# Design review: a helical minibinder for YbeY

The starting design is a helical minibinder of 75 residues, modelled against the rRNA maturation RNase YbeY from Candidatus Chisholmbacteria.

Target sequence: MVKIVIRAEARFPVNRDRVRGAVGKVVDEYGVKEAVVNVIVVGKRQMAKLNRQWLGREGATDVLSFPLEDVESRESSQAGFVYPPDLPLMLGDVVVCWPEAIKQAAERNVLVDDEVAMLVEHGLRHLLGEHHD

Starting binder sequence: SRTEKIIKNAKELKKKVKNKEVKKAIDLFIKALKKYPGDKKIAKEGAKYIMYNAYKKGENVGLLVIPILIQILLN

The binder's third helix lies along a long target loop, with Tyr49 against target Phe81 and Tyr83, and Tyr52 against target Pro84, Leu87, Pro88 and Met90. From the second helix, Leu28 and Ala32 also cover target Phe81. The fourth helix presents Ile66, Ile70, Leu73 and Leu74 to a hydrophobic patch formed by target Leu50, Trp54 and Phe66.

Every structure and binding outcome here is a computational prediction, not a measurement. Each variant mutates the incumbent, the best binder so far, and is compared with it.

## 1. Ile42Ala, Gly46Ser, Leu74Met

Introducing Ile42Ala, Gly46Ser and Leu74Met is predicted to disfavor binding, and the variant has no reliable pose. In the incumbent, Ile42 and Gly46 of the third helix graze target Phe81, while Leu74 rests on target Trp54. Less bulk at 42, more at 46 or a floppier chain at 74 could each disturb the fit.

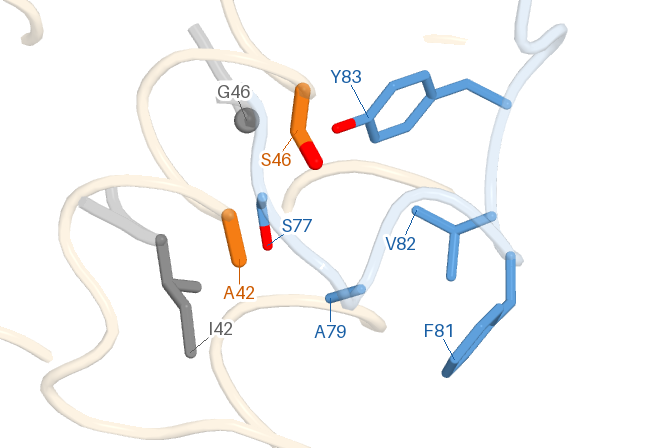
Ile42Ala and Gly46Ser near target Ala79, Phe81 and Tyr83, with old side chains gray, new ones orange and target residues blue. The close-ups each come from a single predicted structure, whose polar contacts are dashed; the description keeps to bonds found in a majority of the models.

## 2. Ile42Lys, Gly46Gln, Ile66Asp

For predicted binding, Ile42Lys, Gly46Gln and Ile66Asp are very harmful, leaving the placement uncertain. Ile66 packs against target Leu50 and Phe66, where an aspartate would probably bury a charge. The other mutations bring long polar chains toward target Phe81 and may share the blame.

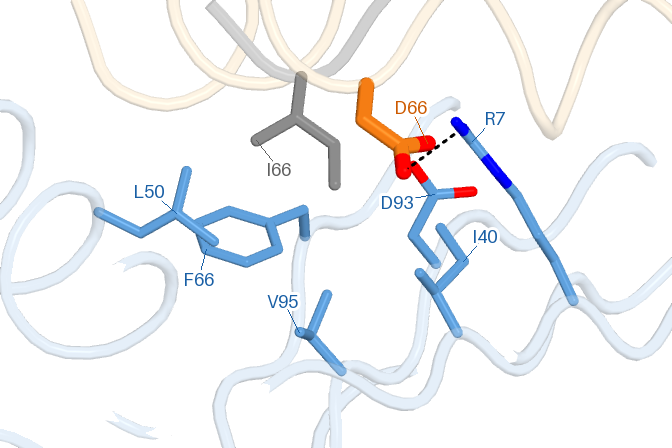
Ile66Asp among target Ile40, Leu50, Phe66 and Asp93.

## 3. Glu59Ile, Pro67Glu, Leu69Arg

According to the model, Glu59Ile, Pro67Glu and Leu69Arg together likely enhance binding. Leu69 only skimmed the target; Arg69 forms a salt bridge with target Asp93 and hydrogen bonds to the backbone of target Phe66 and Pro67. Glu67 pairs with target Lys49, where proline had no steady contact, and Ile59, in a loop, brushes target Val5. The complementary charges plausibly explain the gain, although salt bridges elsewhere also rearrange. All three mutations are carried forward.

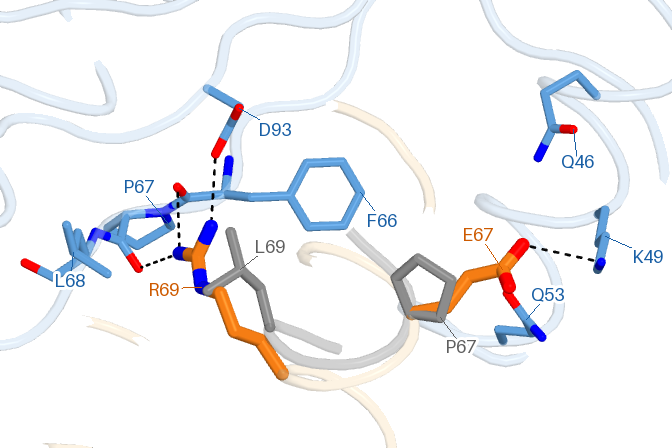
Leu69Arg and Pro67Glu with target Lys49, Phe66, Pro67 and Asp93.

## 4. Tyr36Asp, Gly46Trp, Arg69Ser

Tyr36Asp, Gly46Trp and Arg69Ser seem to diminish predicted affinity sharply, and no dependable complex emerges. Serine lacks the reach and charge that link Arg69 to target Asp93. Aspartate removes the loop tyrosine's ring from target Gln78, and tryptophan may crowd target Phe81.

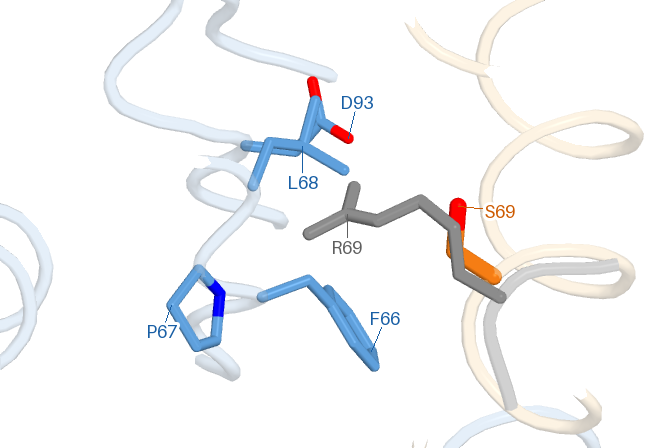
Arg69Ser beside target Phe66, Pro67, Leu68 and Asp93.

## 5. Ile66Met, Arg69Ile

With Ile66Met and Arg69Ile, predicted affinity decreases greatly and the pose becomes uncertain. Methionine keeps position 66 hydrophobic, though it changes the shape offered to target Phe66. Isoleucine can supply neither the salt bridge nor the hydrogen bonds of Arg69, which seems the likelier cost.

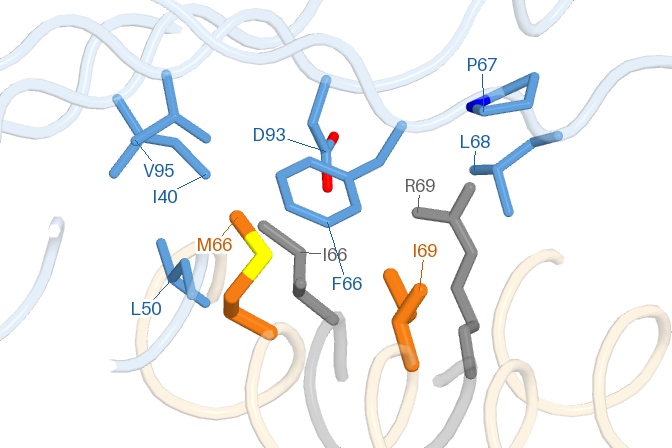
Ile66Met and Arg69Ile near target Leu50, Phe66, Leu68 and Asp93.

## 6. Leu28Gln, Phe29Ile, Asn60Gln

When Leu28Gln, Phe29Ile and Asn60Gln enter the incumbent, modelled binding is greatly weakened. Both second-helix replacements pack on target Phe81, so the clearer change is in the loop before the fourth helix. There Asn60 hydrogen bonds to the backbone of target Val5, nestles among target Val5, Arg7 and Asn38, and bonds to Arg7 through its own backbone. Gln60 keeps only packing against Arg7, suggesting that one extra methylene spoils the geometry.

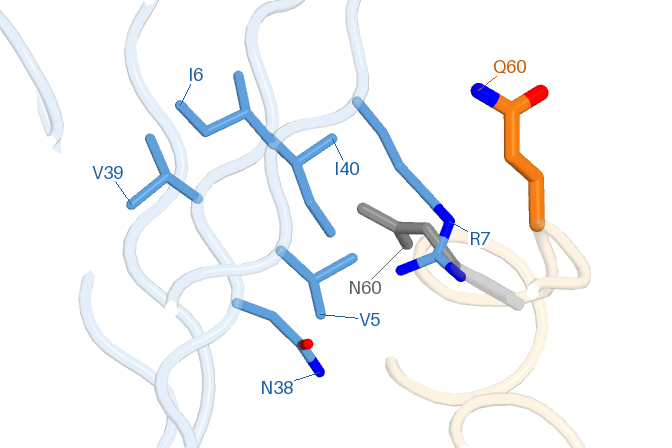
Asn60Gln beside target Val5, Arg7 and Asn38.

## 7. Ile42Val, Ile66Tyr

The pairing of Ile42Val and Ile66Tyr strongly disfavors predicted binding, with no trustworthy pose. Valine merely trims a residue at the fringe of the interface. Tyrosine puts a large ring where Ile66 fits against target Phe66 and Asp93, making crowding a reasonable suspicion.

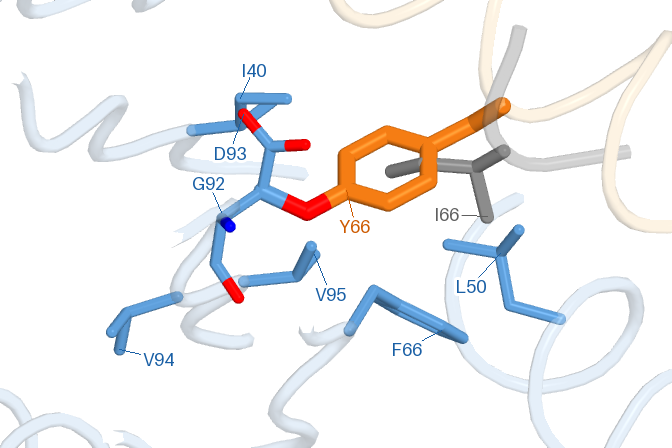
Ile66Tyr among target Leu50, Phe66, Asp93 and Val95.

## 8. Ile42Asp, Gly58Glu, Ile59Leu

For modelled binding, Ile42Asp, Gly58Glu and Ile59Leu are highly detrimental, and the binder cannot be placed with confidence. The original residues touch the target only lightly, 42 at Ala79 and Phe81, the others at Val5, so lost contacts explain little. Replacing a loop glycine or charging a hydrophobic position might instead disturb the binder's own fold.

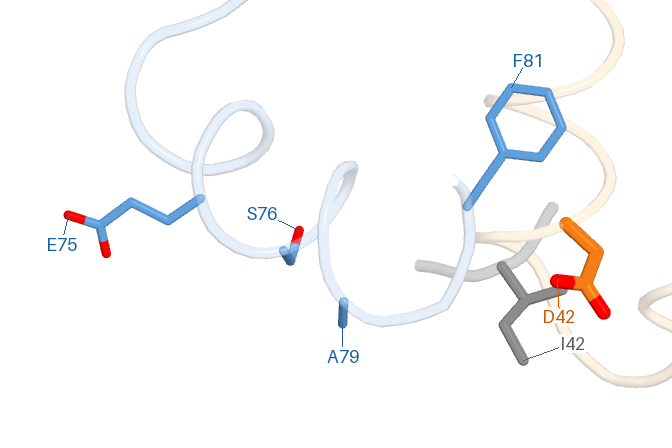
Ile42Asp near target Glu75, Ala79 and Phe81.

## 9. Glu67Trp, Arg69Tyr

The model indicates that Glu67Trp and Arg69Tyr likely diminish binding severely, and it offers no convincing pose. Neutral rings replace the charges that pair with target Lys49 and Asp93. Added aromatic surface appears a poor substitute for those salt bridges.

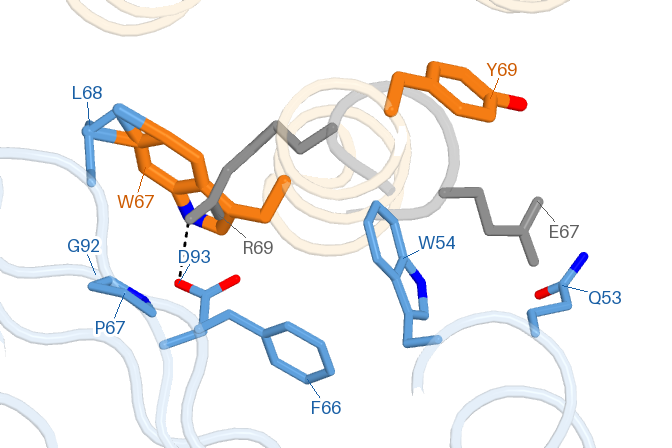
Arg69Tyr and Glu67Trp near target Gln53, Trp54, Phe66 and Asp93.

## 10. Asn60Met, Ile66Arg

Asn60Met and Ile66Arg appear to reduce computed affinity steeply, leaving the complex unresolved. Methionine lacks the amide that bonds to the target Val5 backbone. Arginine might in principle reach target Asp93, but Arg69 already pairs with it, and a charge probably sits badly against target Phe66.

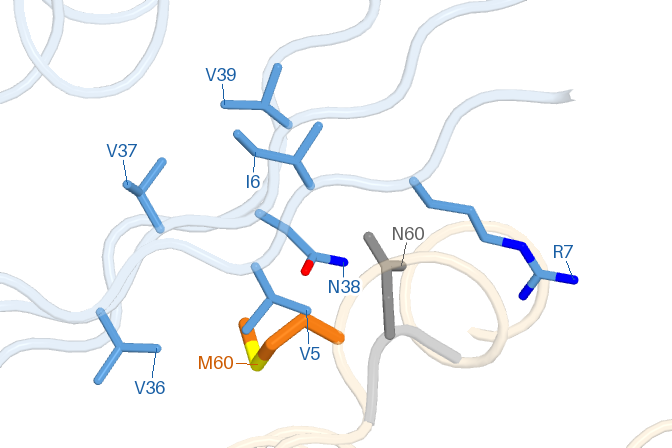
Asn60Met near target Val5, Arg7 and Asn38, with the variant laid onto the earlier design's pose.

## 11. Asn60His, Arg69Phe

The Asn60His and Arg69Phe variant's expected affinity falls a long way, and its pose is unreliable. Histidine can hydrogen bond but is bulkier than asparagine, while phenylalanine offers target Asp93 no partner. Both polar anchors change, so their costs cannot be separated.

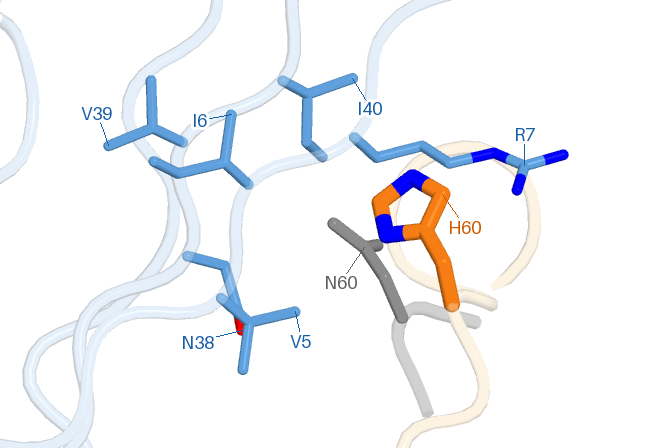
Asn60His beside target Val5, Arg7 and Asn38.

## 12. Gly46Asp, Leu73Lys

When Gly46Asp and Leu73Lys are introduced, predicted binding is much weakened and no clear placement remains. Each puts a charge beside a target ring, Phe81 for position 46 and Trp54 for position 73. These surfaces probably prefer nonpolar neighbors.

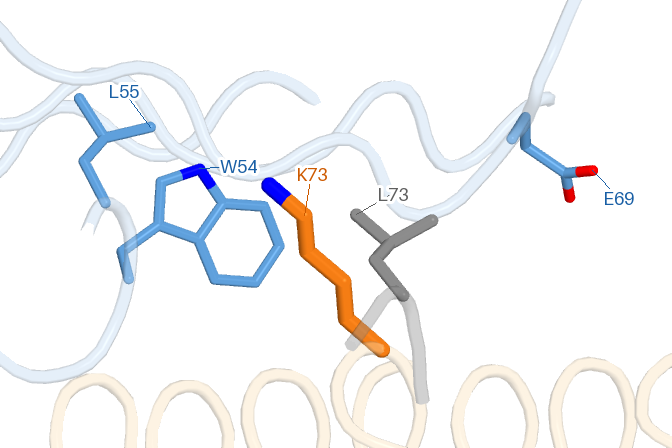
Leu73Lys near target Trp54, Leu55 and Glu69.

## 13. Leu28Glu, Asn60Met

Combining Leu28Glu and Asn60Met disfavors binding in the model. Glu28 hardly reaches target Phe81, which leucine covered. Met60 keeps asparagine's packing and its backbone bond to target Arg7, and extends to target Ile40, but loses the hydrogen bond to target Val5. The extra packing apparently does not offset these losses. Since this variant retains a pose, Met60 alone is unlikely to explain the missing pose in variant 10.

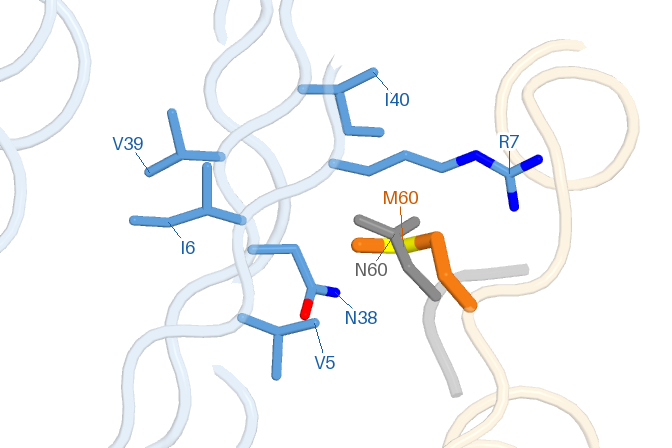
Asn60Met among target Val5, Arg7, Asn38 and Ile40.

## 14. Glu45Gln, Met51Glu

For predicted binding, Glu45Gln and Met51Glu are beneficial. Both lie in the third helix. Gln45 preserves glutamate's packing and backbone bond to target Tyr83, and adds hydrogen bonds to target Ser76 and the Asp70 backbone. A neutral amide may suit this acidic loop better. Glu51 trades packing on target Leu68 for a hydrogen bond to target Asn38, though it approaches the like charge of target Asp93. Either mutation could drive the gain, and both join the incumbent.

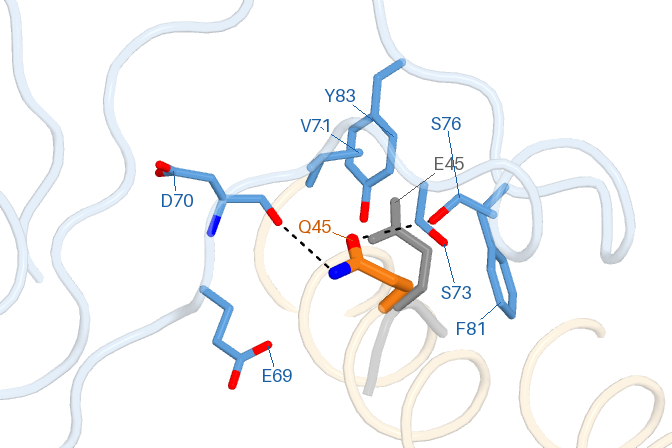
Glu45Gln with target Asp70, Val71, Ser76, Phe81 and Tyr83.

## 15. Tyr52Trp, Leu63Val

By the model's account, Tyr52Trp and Leu63Val likely strengthen binding. Trp52 keeps tyrosine's contacts with target Tyr83, Pro84, Leu87 and Met90 and also reaches target Pro88, suggesting that the larger ring fills this hydrophobic site better. In the fourth helix, Val63 stays on target Ile40 and exchanges target Val42 and Gln46 for Leu50. Binder Glu67 gains a hydrogen bond to target Gln53, while Gln45 loses its bond to target Asp70. The pair shares the credit and is carried forward.

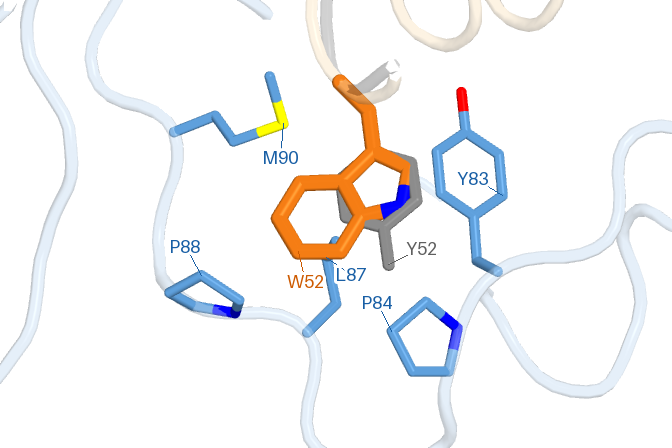
Tyr52Trp against target Tyr83, Pro84, Leu87, Pro88 and Met90.

## 16. Tyr36Val, Glu51Ser, Gly62Tyr

Tyr36Val, Glu51Ser and Gly62Tyr seem to lower modelled affinity substantially. Val36 gives up tyrosine's packing on target Gln78 and Ala79, and Ser51 loses the bond to target Asn38. Tyr62, replacing a loop glycine that scarcely met the target, packs on target Arg7 and Ile40 and hydrogen bonds to target Asn38 and Asp93. New contacts evidently do not guarantee a better prediction.

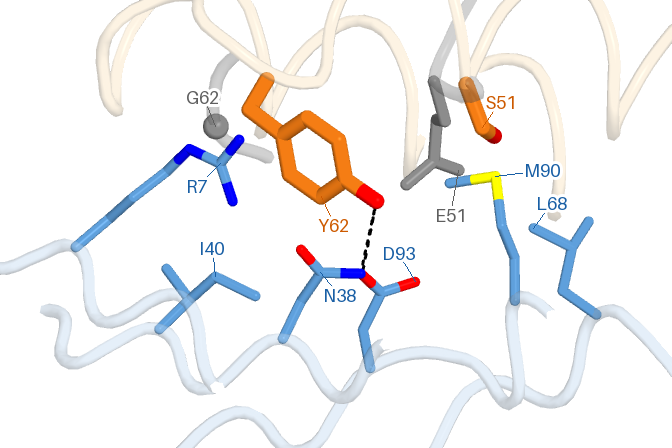
Gly62Tyr and Glu51Ser near target Arg7, Asn38, Ile40 and Asp93.

## 17. Tyr36Arg, Ile42Leu, Asn60Asp

With Tyr36Arg, Ile42Leu and Asn60Asp, computed affinity drops markedly. Arg36 finds no steady partner, though Leu42 now packs on target Phe81. Asp60 gains a salt bridge with target Arg7 but loses asparagine's hydrogen bonds, which by now include the backbones of target Val5 and Val39. Aspartate has the same size but no side-chain donor, which may matter more than charge here.

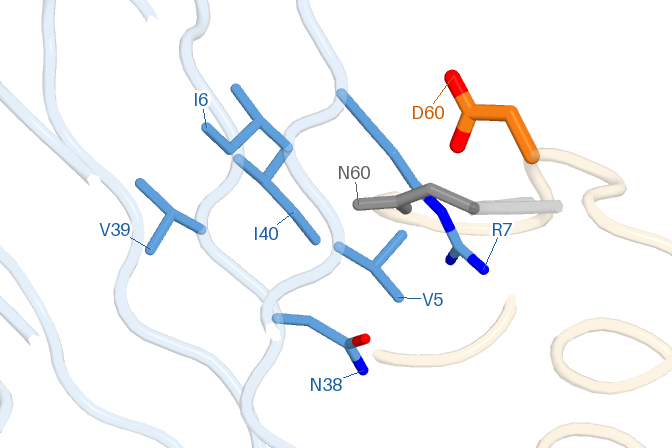
Asn60Asp beside target Val5, Arg7, Asn38 and Val39.

## 18. Tyr36Ile, Glu51Ala

When Tyr36Ile and Glu51Ala are added, expected binding is heavily weakened. Ile36 loses steady contact with the target loop, and Ala51 only grazes target Leu68 and Met90. Relieving the like-charge contact with target Asp93 seems not to repay the loss of the tyrosine and the bond to target Asn38. As in variant 16, positions 36 and 51 change together, so either may be responsible.

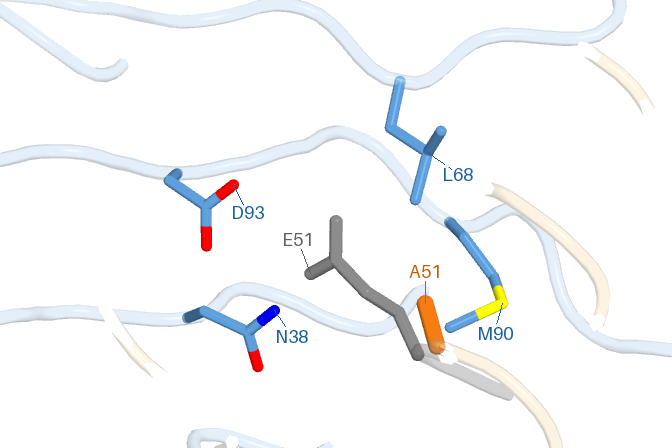
Glu51Ala near target Asn38, Leu68, Met90 and Asp93.

## 19. Leu28Phe, Ile66Phe, Arg69Gln

The combination of Leu28Phe, Ile66Phe and Arg69Gln is predicted to disfavor binding strongly, and yields no credible pose. The rings add bulk where Leu28 meets target Gly80 and Phe81 and where Ile66 meets target Phe66. Glutamine can donate hydrogen bonds but cannot form the salt bridge with target Asp93.

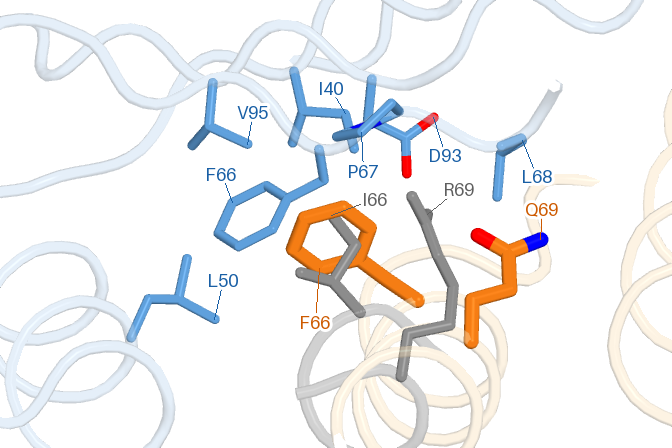
Ile66Phe and Arg69Gln among target Leu50, Phe66, Leu68 and Asp93.

## What this target wants from a binder

The best design is variant 15, which carries Glu45Gln, Met51Glu, Tyr52Trp, Glu59Ile, Leu63Val, Pro67Glu and Leu69Arg. Its predicted binding is far better than that of the starting design, and its modelled interface is confident.

Final binder sequence: SRTEKIIKNAKELKKKVKNKEVKKAIDLFIKALKKYPGDKKIAKQGAKYIEWNAYKKGINVGVLVIEIRIQILLN

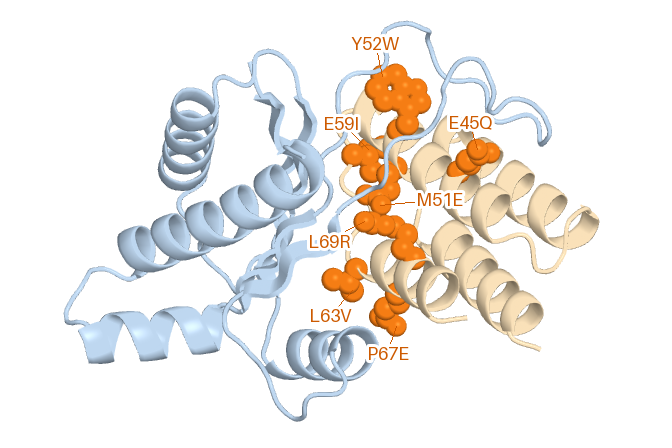
The final complex, with the target pale blue, the binder pale orange and side chains that differ from the start as orange spheres.

The predictions favor nonpolar cover on two target surfaces. The loop around target Phe81 takes leucine at binder position 28 and aromatic rings at 36, 49 and 52, with tryptophan favored at 52. The surface around target Leu50, Trp54 and Phe66 takes aliphatic side chains at binder positions 63, 66, 70, 73 and 74.

Around these surfaces, the predictions favor closely matched polar groups: Arg69 for target Asp93 and nearby backbone, Glu67 for target Lys49 and Gln53, Asn60 for the backbone of the target's strands, Gln45 for target Ser76, and Glu51 for target Asn38.

They argue against replacing Tyr36, Asn60 or Arg69, putting rings or charges at 66, enlarging Gly46, and setting charges against target Phe81 or Trp54. Every variant changes several residues, so these preferences are inferred from recurring patterns, and no single mutation's effect is isolated.